Client: The target is a cupin domain-containing protein from Actinomycetota, with this sequence: MVERALRLRPPVPARVDLDGAERVGLGPVLRHARSIVAATECPTRPAPDRSHADKVGIVDVARATDGVFERGDAGRFTGEVWLRGTVTASDTTNIGVVHFSPAARTHWHRHPGGQFLYCVTGRGRVRTRGEQGHTLEPGDVIHVSPDEWHFHGGGPESPLVHVAVNGAGTPEWGEPVADAEYDEGF

The starting minibinder is: SAAEIAREAAEIEAAILAILLANPEIGSIELLRLMRRLFPGISRNPELPRAYFESYNRLREELRRRRRR

Consultant: The structures are modeled rather than measured, so every effect on binding is a prediction.

Client: What happens with I29→Q and P46→N in the binder?

Consultant: I29 rests against target V120 and V161, while P46 grazes target E80. The variant is predicted to bind far worse and finds no reliable pose. A polar amide may suit those valines poorly, though either change could be responsible.

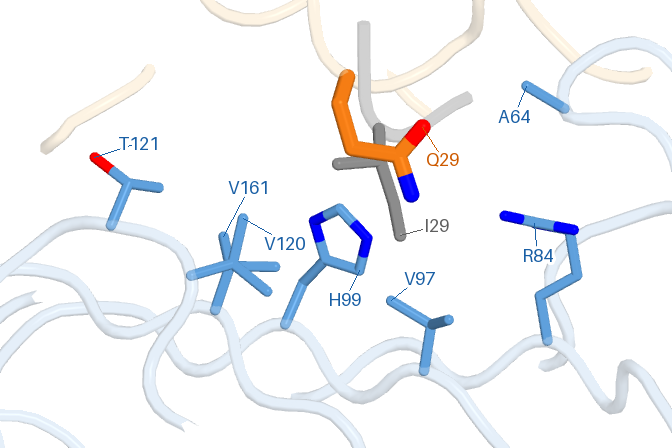
Binder I29→Q near target V120 and V161, with the old side chain gray, the new one orange and target residues blue. Dashes in these pictures mark polar contacts in a single prediction; the description keeps to bonds found in a majority of the models.

Client: What about G27→L with Y56→H?

Consultant: Loop residue G27 brushes target A64, and Y56 lies against target F69. Predicted binding is much weaker, with no dependable placement. Leucine may restrict the loop, or histidine may cover F69 less well.

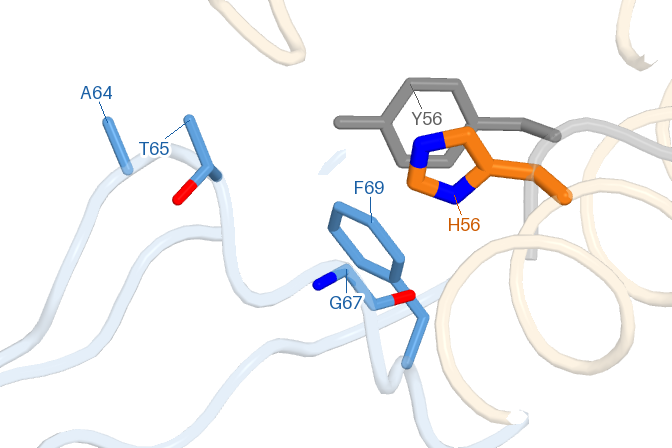
Binder Y56→H near target T65 and F69.

Client: And R36→W with R68→E?

Consultant: R36, on helix 2, meets target P159; R68 has no stable partner. Predicted affinity rises, and this becomes the parent. W36 spans target T121, P159 and V161, while E68 stays free. The binder shifts, adding a backbone hydrogen bond from S28 to target A64. The broad ring probably suits this largely nonpolar patch.

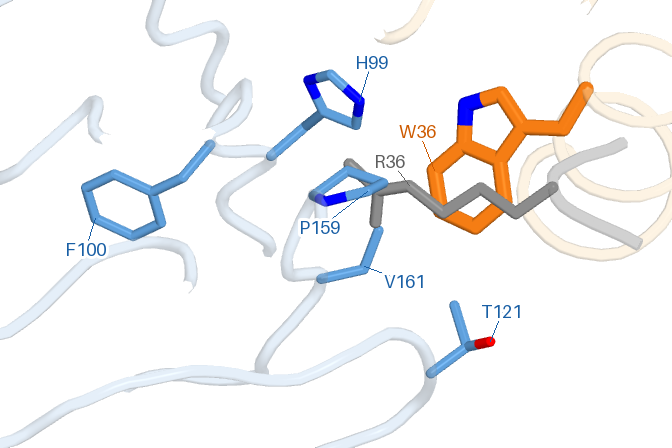
Binder R36→W with target T121, P159 and V161.

Client: How do E11→R and S43→A fare?

Consultant: E11 has no lasting contact in the parent, and S43 touches target P159. Predicted binding is about the same, so the parent stays. R11 finds no partner and A43 keeps the proline contact, suggesting the hydroxyl is dispensable.

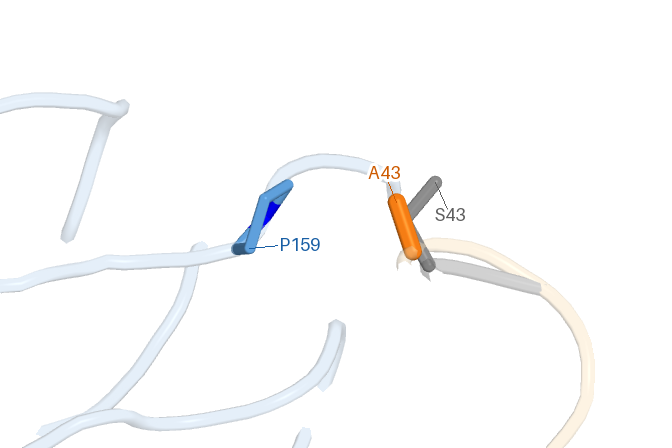
Binder S43→A beside target P159, with the old binder overlaid on the new pose.

Client: What of R37→H with F53→I?

Consultant: R37 makes no steady contact, but F53, on helix 4, nestles among target F69, W82 and H99. This variant is far less likely to bind, by the model, and has no convincing pose. Removing a ring from that aromatic cluster is the likelier cause.

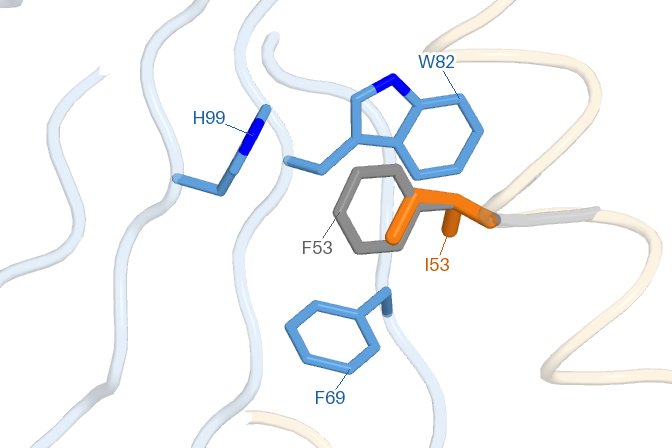
Binder F53→I near target F69, W82 and H99, with the variant overlaid on the parent's pose.

Client: Suppose the step is A10→W with W36→N?

Consultant: A10 has no regular partner, while W36 covers target T121, P159 and V161. The pair is predicted to impair binding severely. W10 reaches target L26, but N36 holds none of the old contacts, which supports a need for nonpolar bulk there.

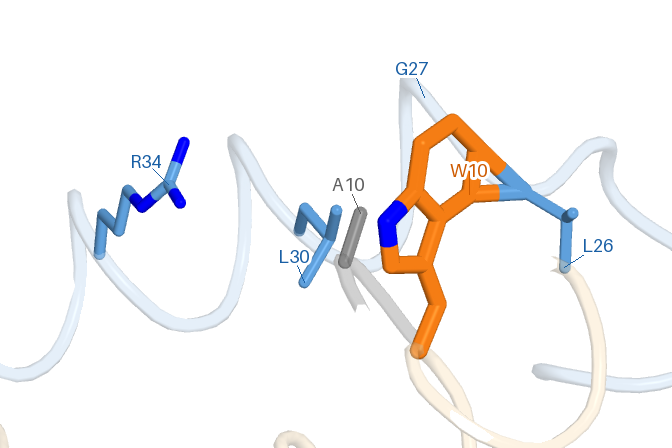
Binder A10→W near target L26 and L30.

Client: And A22→I with R58→H?

Consultant: Neither old residue touches the target consistently in this parent. Predicted affinity falls sharply. The binder repositions, I22 grazes target V29, and H58 has no partner. These contacts do not explain the loss.

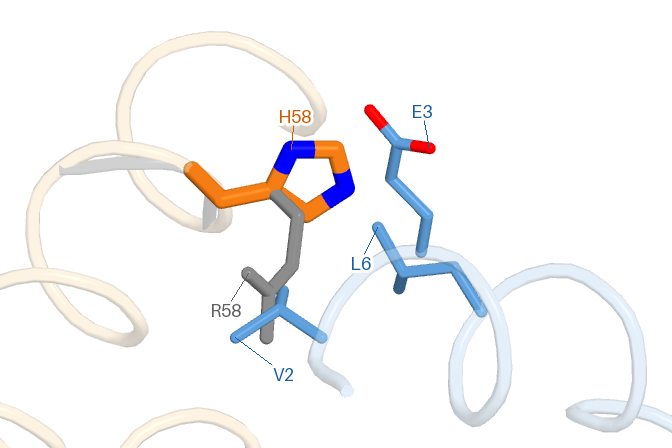
Binder R58→H and target V2, E3 and L6, with the old binder overlaid on the new pose.

Client: What do E13→D and S28→D do?

Consultant: E13 lacks a steady contact. S28 touches target F69 and makes the backbone bond to A64. The variant is predicted to bind better and becomes the parent. D28 keeps both interactions, packs against target A64 and forms a salt bridge with target R84. With D13 unengaged, that charge pairing is the plausible explanation.

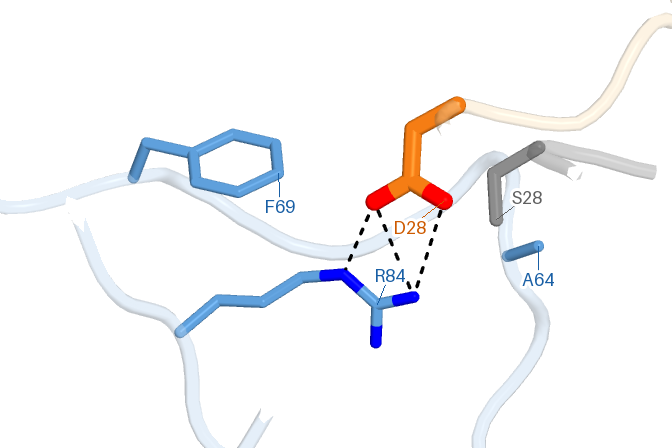
Binder S28→D with target A64, F69 and R84.

Client: How about S43→A with P49→A?

Consultant: S43 sits against target P159, and P49 skims target W82 and S101. Predicted binding is stronger, so both changes carry forward. A43 retains its contact, and A49 brushes target H99 and S101. Binder P46 and R50 now pack against target E80. Since S43→A brought no gain in its earlier pairing, replacing the rigid proline may be what lets helix 4 settle.

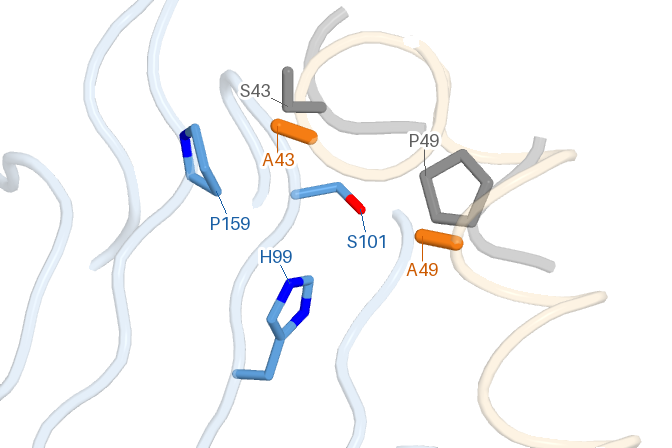
Binder S43→A and P49→A with target H99, S101 and P159.

Client: And E25→Q with E30→V?

Consultant: Loop residue E25 lies against target R45 and A47; E30 has no stable contact. Predicted affinity holds level, and the parent stays. Q25 only grazes target T65 and V30 remains free, so neither acid seems essential.

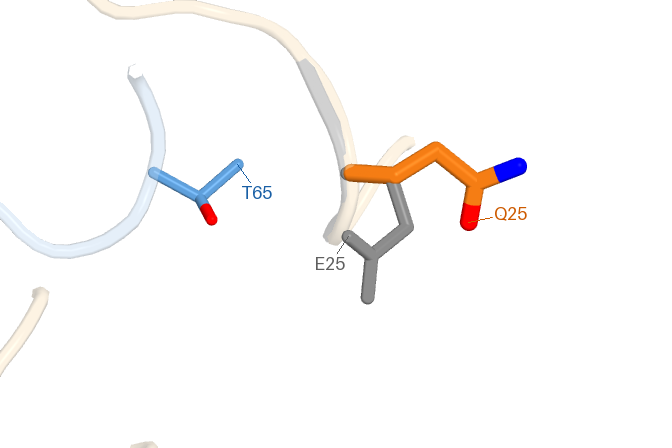
Binder E25→Q near target T65, with the old binder overlaid on the new pose.

Client: What comes of I19→F with I29→A?

Consultant: I19 has no steady partner, and I29 now lightly touches target V97, V120 and V161. The variant is predicted to bind worse. F19 gains target A33, I36 and V37, but A29 only brushes V120. The shifted binder loses hydrogen bonds from D28 to target A64 and R60 to target T65, which may outweigh the added packing.

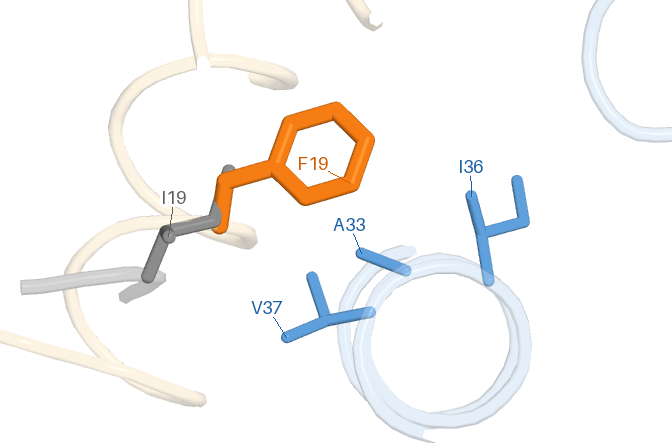
Binder I19→F with target A33, I36 and V37.

Client: What about L34→N with L38→F?

Consultant: L34 skims target I36 and V37, and L38 meets target V2. The model leaves binding essentially unchanged, so neither is kept. N34 contacts target T40 and F38 contacts I36, suggesting this area accepts different packing arrangements.

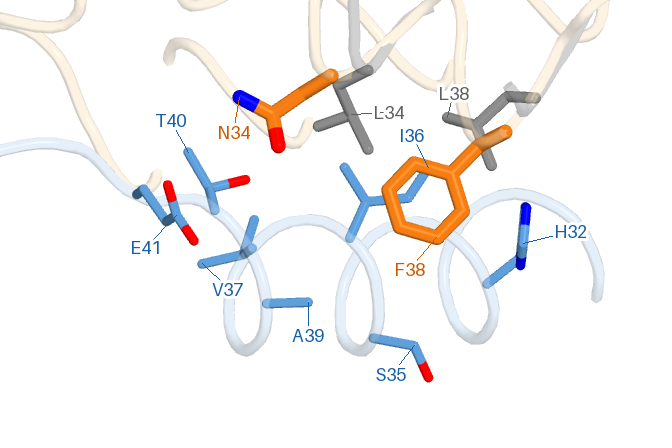
Binder L34→N and L38→F near target I36, V37 and T40.

Client: And D13→Q with E25→M?

Consultant: D13 brushes target A14, R15 and V16, while E25 leans on target R45 and A47. The variant is predicted to bind about as well as the parent, which stays. Q13 loses touch and M25 merely grazes target T65, so the old contacts probably contribute little.

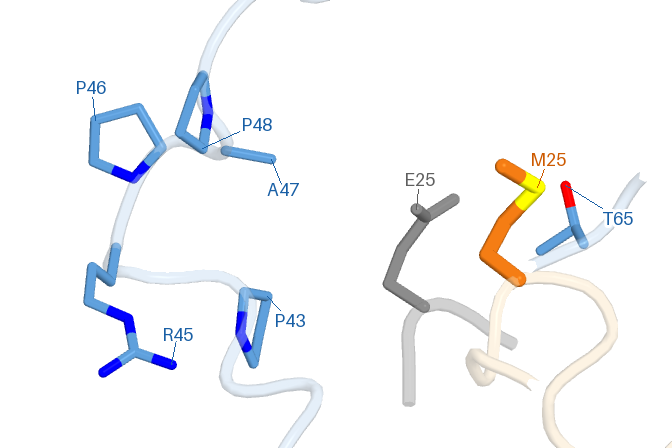
Binder E25→M near target R45, A47 and T65.

Client: How does D13→I with R44→M fare?

Consultant: D13 has those same light contacts, and R44 skims target P102. Predicted affinity falls, so both are dropped. Yet I13 packs against target V16, and M44 against target P102 and E157. The contacts offer no clear reason for the decline.

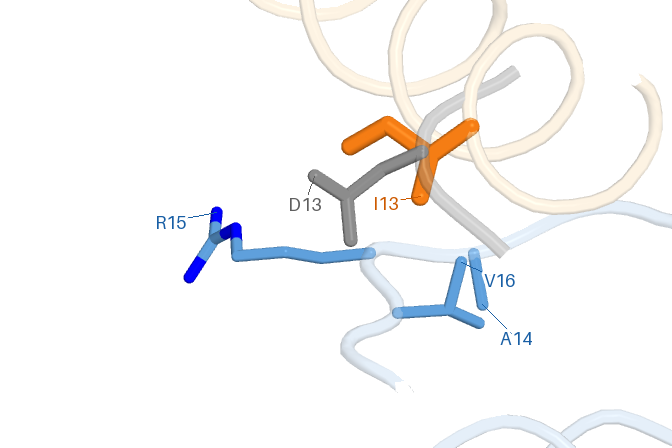
Binder D13→I with target A14, R15 and V16.

Client: What happens with L17→K and I29→M?

Consultant: L17 rests on target V16 and D17, and I29 lightly meets target V97, V120 and V161. Predicted binding is little different, and the parent remains. K17 disengages, while M29 fits against V120 and V161. Methionine may preserve nonpolar bulk that glutamine and alanine lack, although each came with another change.

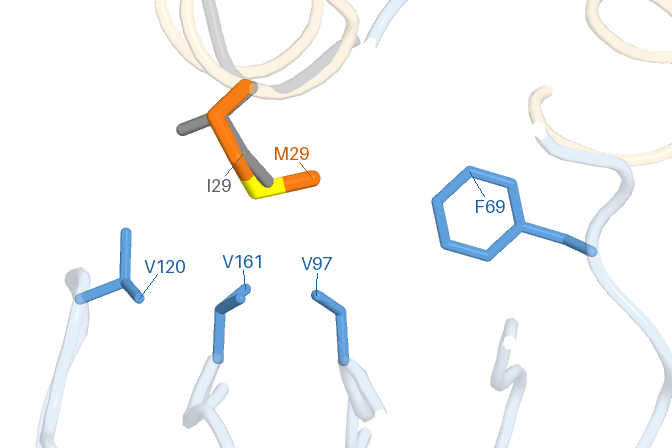
Binder I29→M with target V97, V120 and V161.

Client: And E8→Q with N23→V?

Consultant: E8 has no consistent partner, and loop residue N23 touches target C42. The variant is about equally likely to bind, by the model, and is set aside. Neither new residue holds a contact, so touching C42 appears optional.

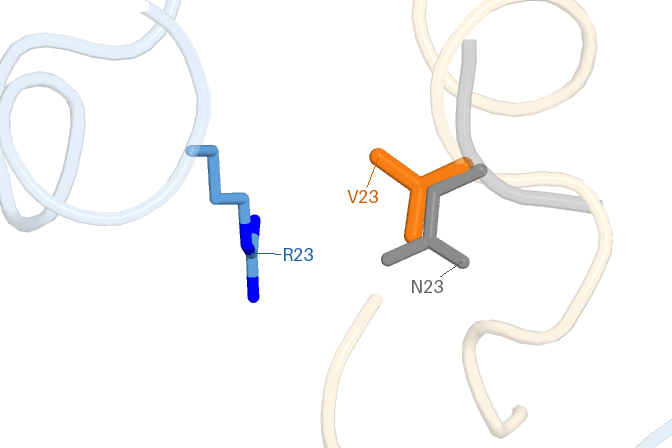
Binder N23→V and target R23, with the old binder overlaid on the new pose.

Client: What about A10→V with F53→L?

Consultant: A10 now touches target V12, and F53 sits among target F69, W82 and H99. This step is predicted to impair binding. V10 adds target A14, but L53 loses H99, and the hydrogen bonds to target A64 and T65 disappear as the binder moves. Like isoleucine, leucine may be a poor substitute for a flat ring, though neither was tried alone.

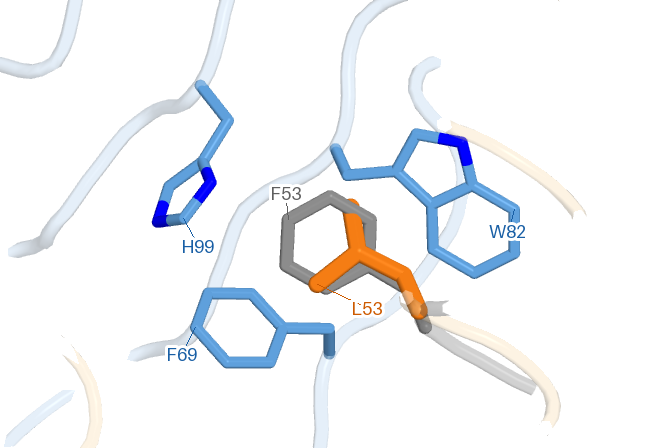
Binder F53→L with target F69, W82 and H99.

Client: Which design comes out best overall?

Consultant: The one carrying E13→D, S28→D, R36→W, S43→A, P49→A and R68→E. It is predicted to bind far better than the start, with a confidently modeled interface. Its sequence is: SAAEIAREAAEIDAAILAILLANPEIGDIELLRLMWRLFPGIARNPELARAYFESYNRLREELRRRRER

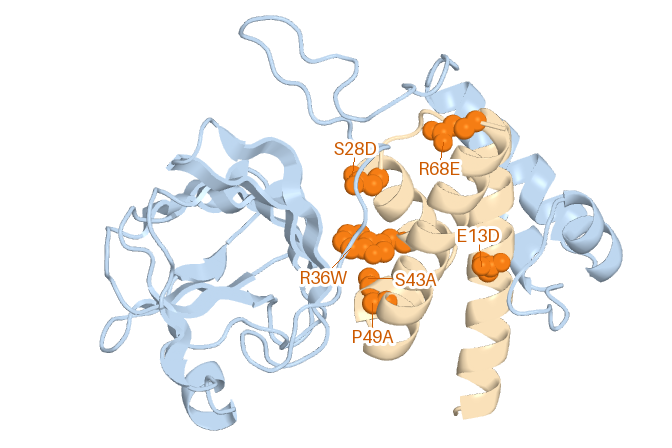
The final complex, with the target pale blue, the binder pale orange and side chains that differ from the start as orange spheres.

Client: So what does this target want from a binder?

Consultant: The predictions favor two aromatic anchors: binder W36 across target T121, P159 and V161, and binder F53 among target F69, W82 and H99. They also favor an acid at binder 28 facing target R84, a sizeable nonpolar residue at 29, and alanine at 49, which accompanies a salt bridge from binder R50 to target E80. Binder Y56 and N57 against target F69 are worth keeping, as are the hydrogen bonds to the backbone at target A64 and T65.

Binder positions 23, 25, 34 and 38 appear tolerant. The predictions argue against replacing either anchor with a smaller, nonaromatic residue, making position 29 tiny or polar, or adding greasy contacts at the cost of those hydrogen bonds. Because the changes came in pairs, each single-position preference remains an inference.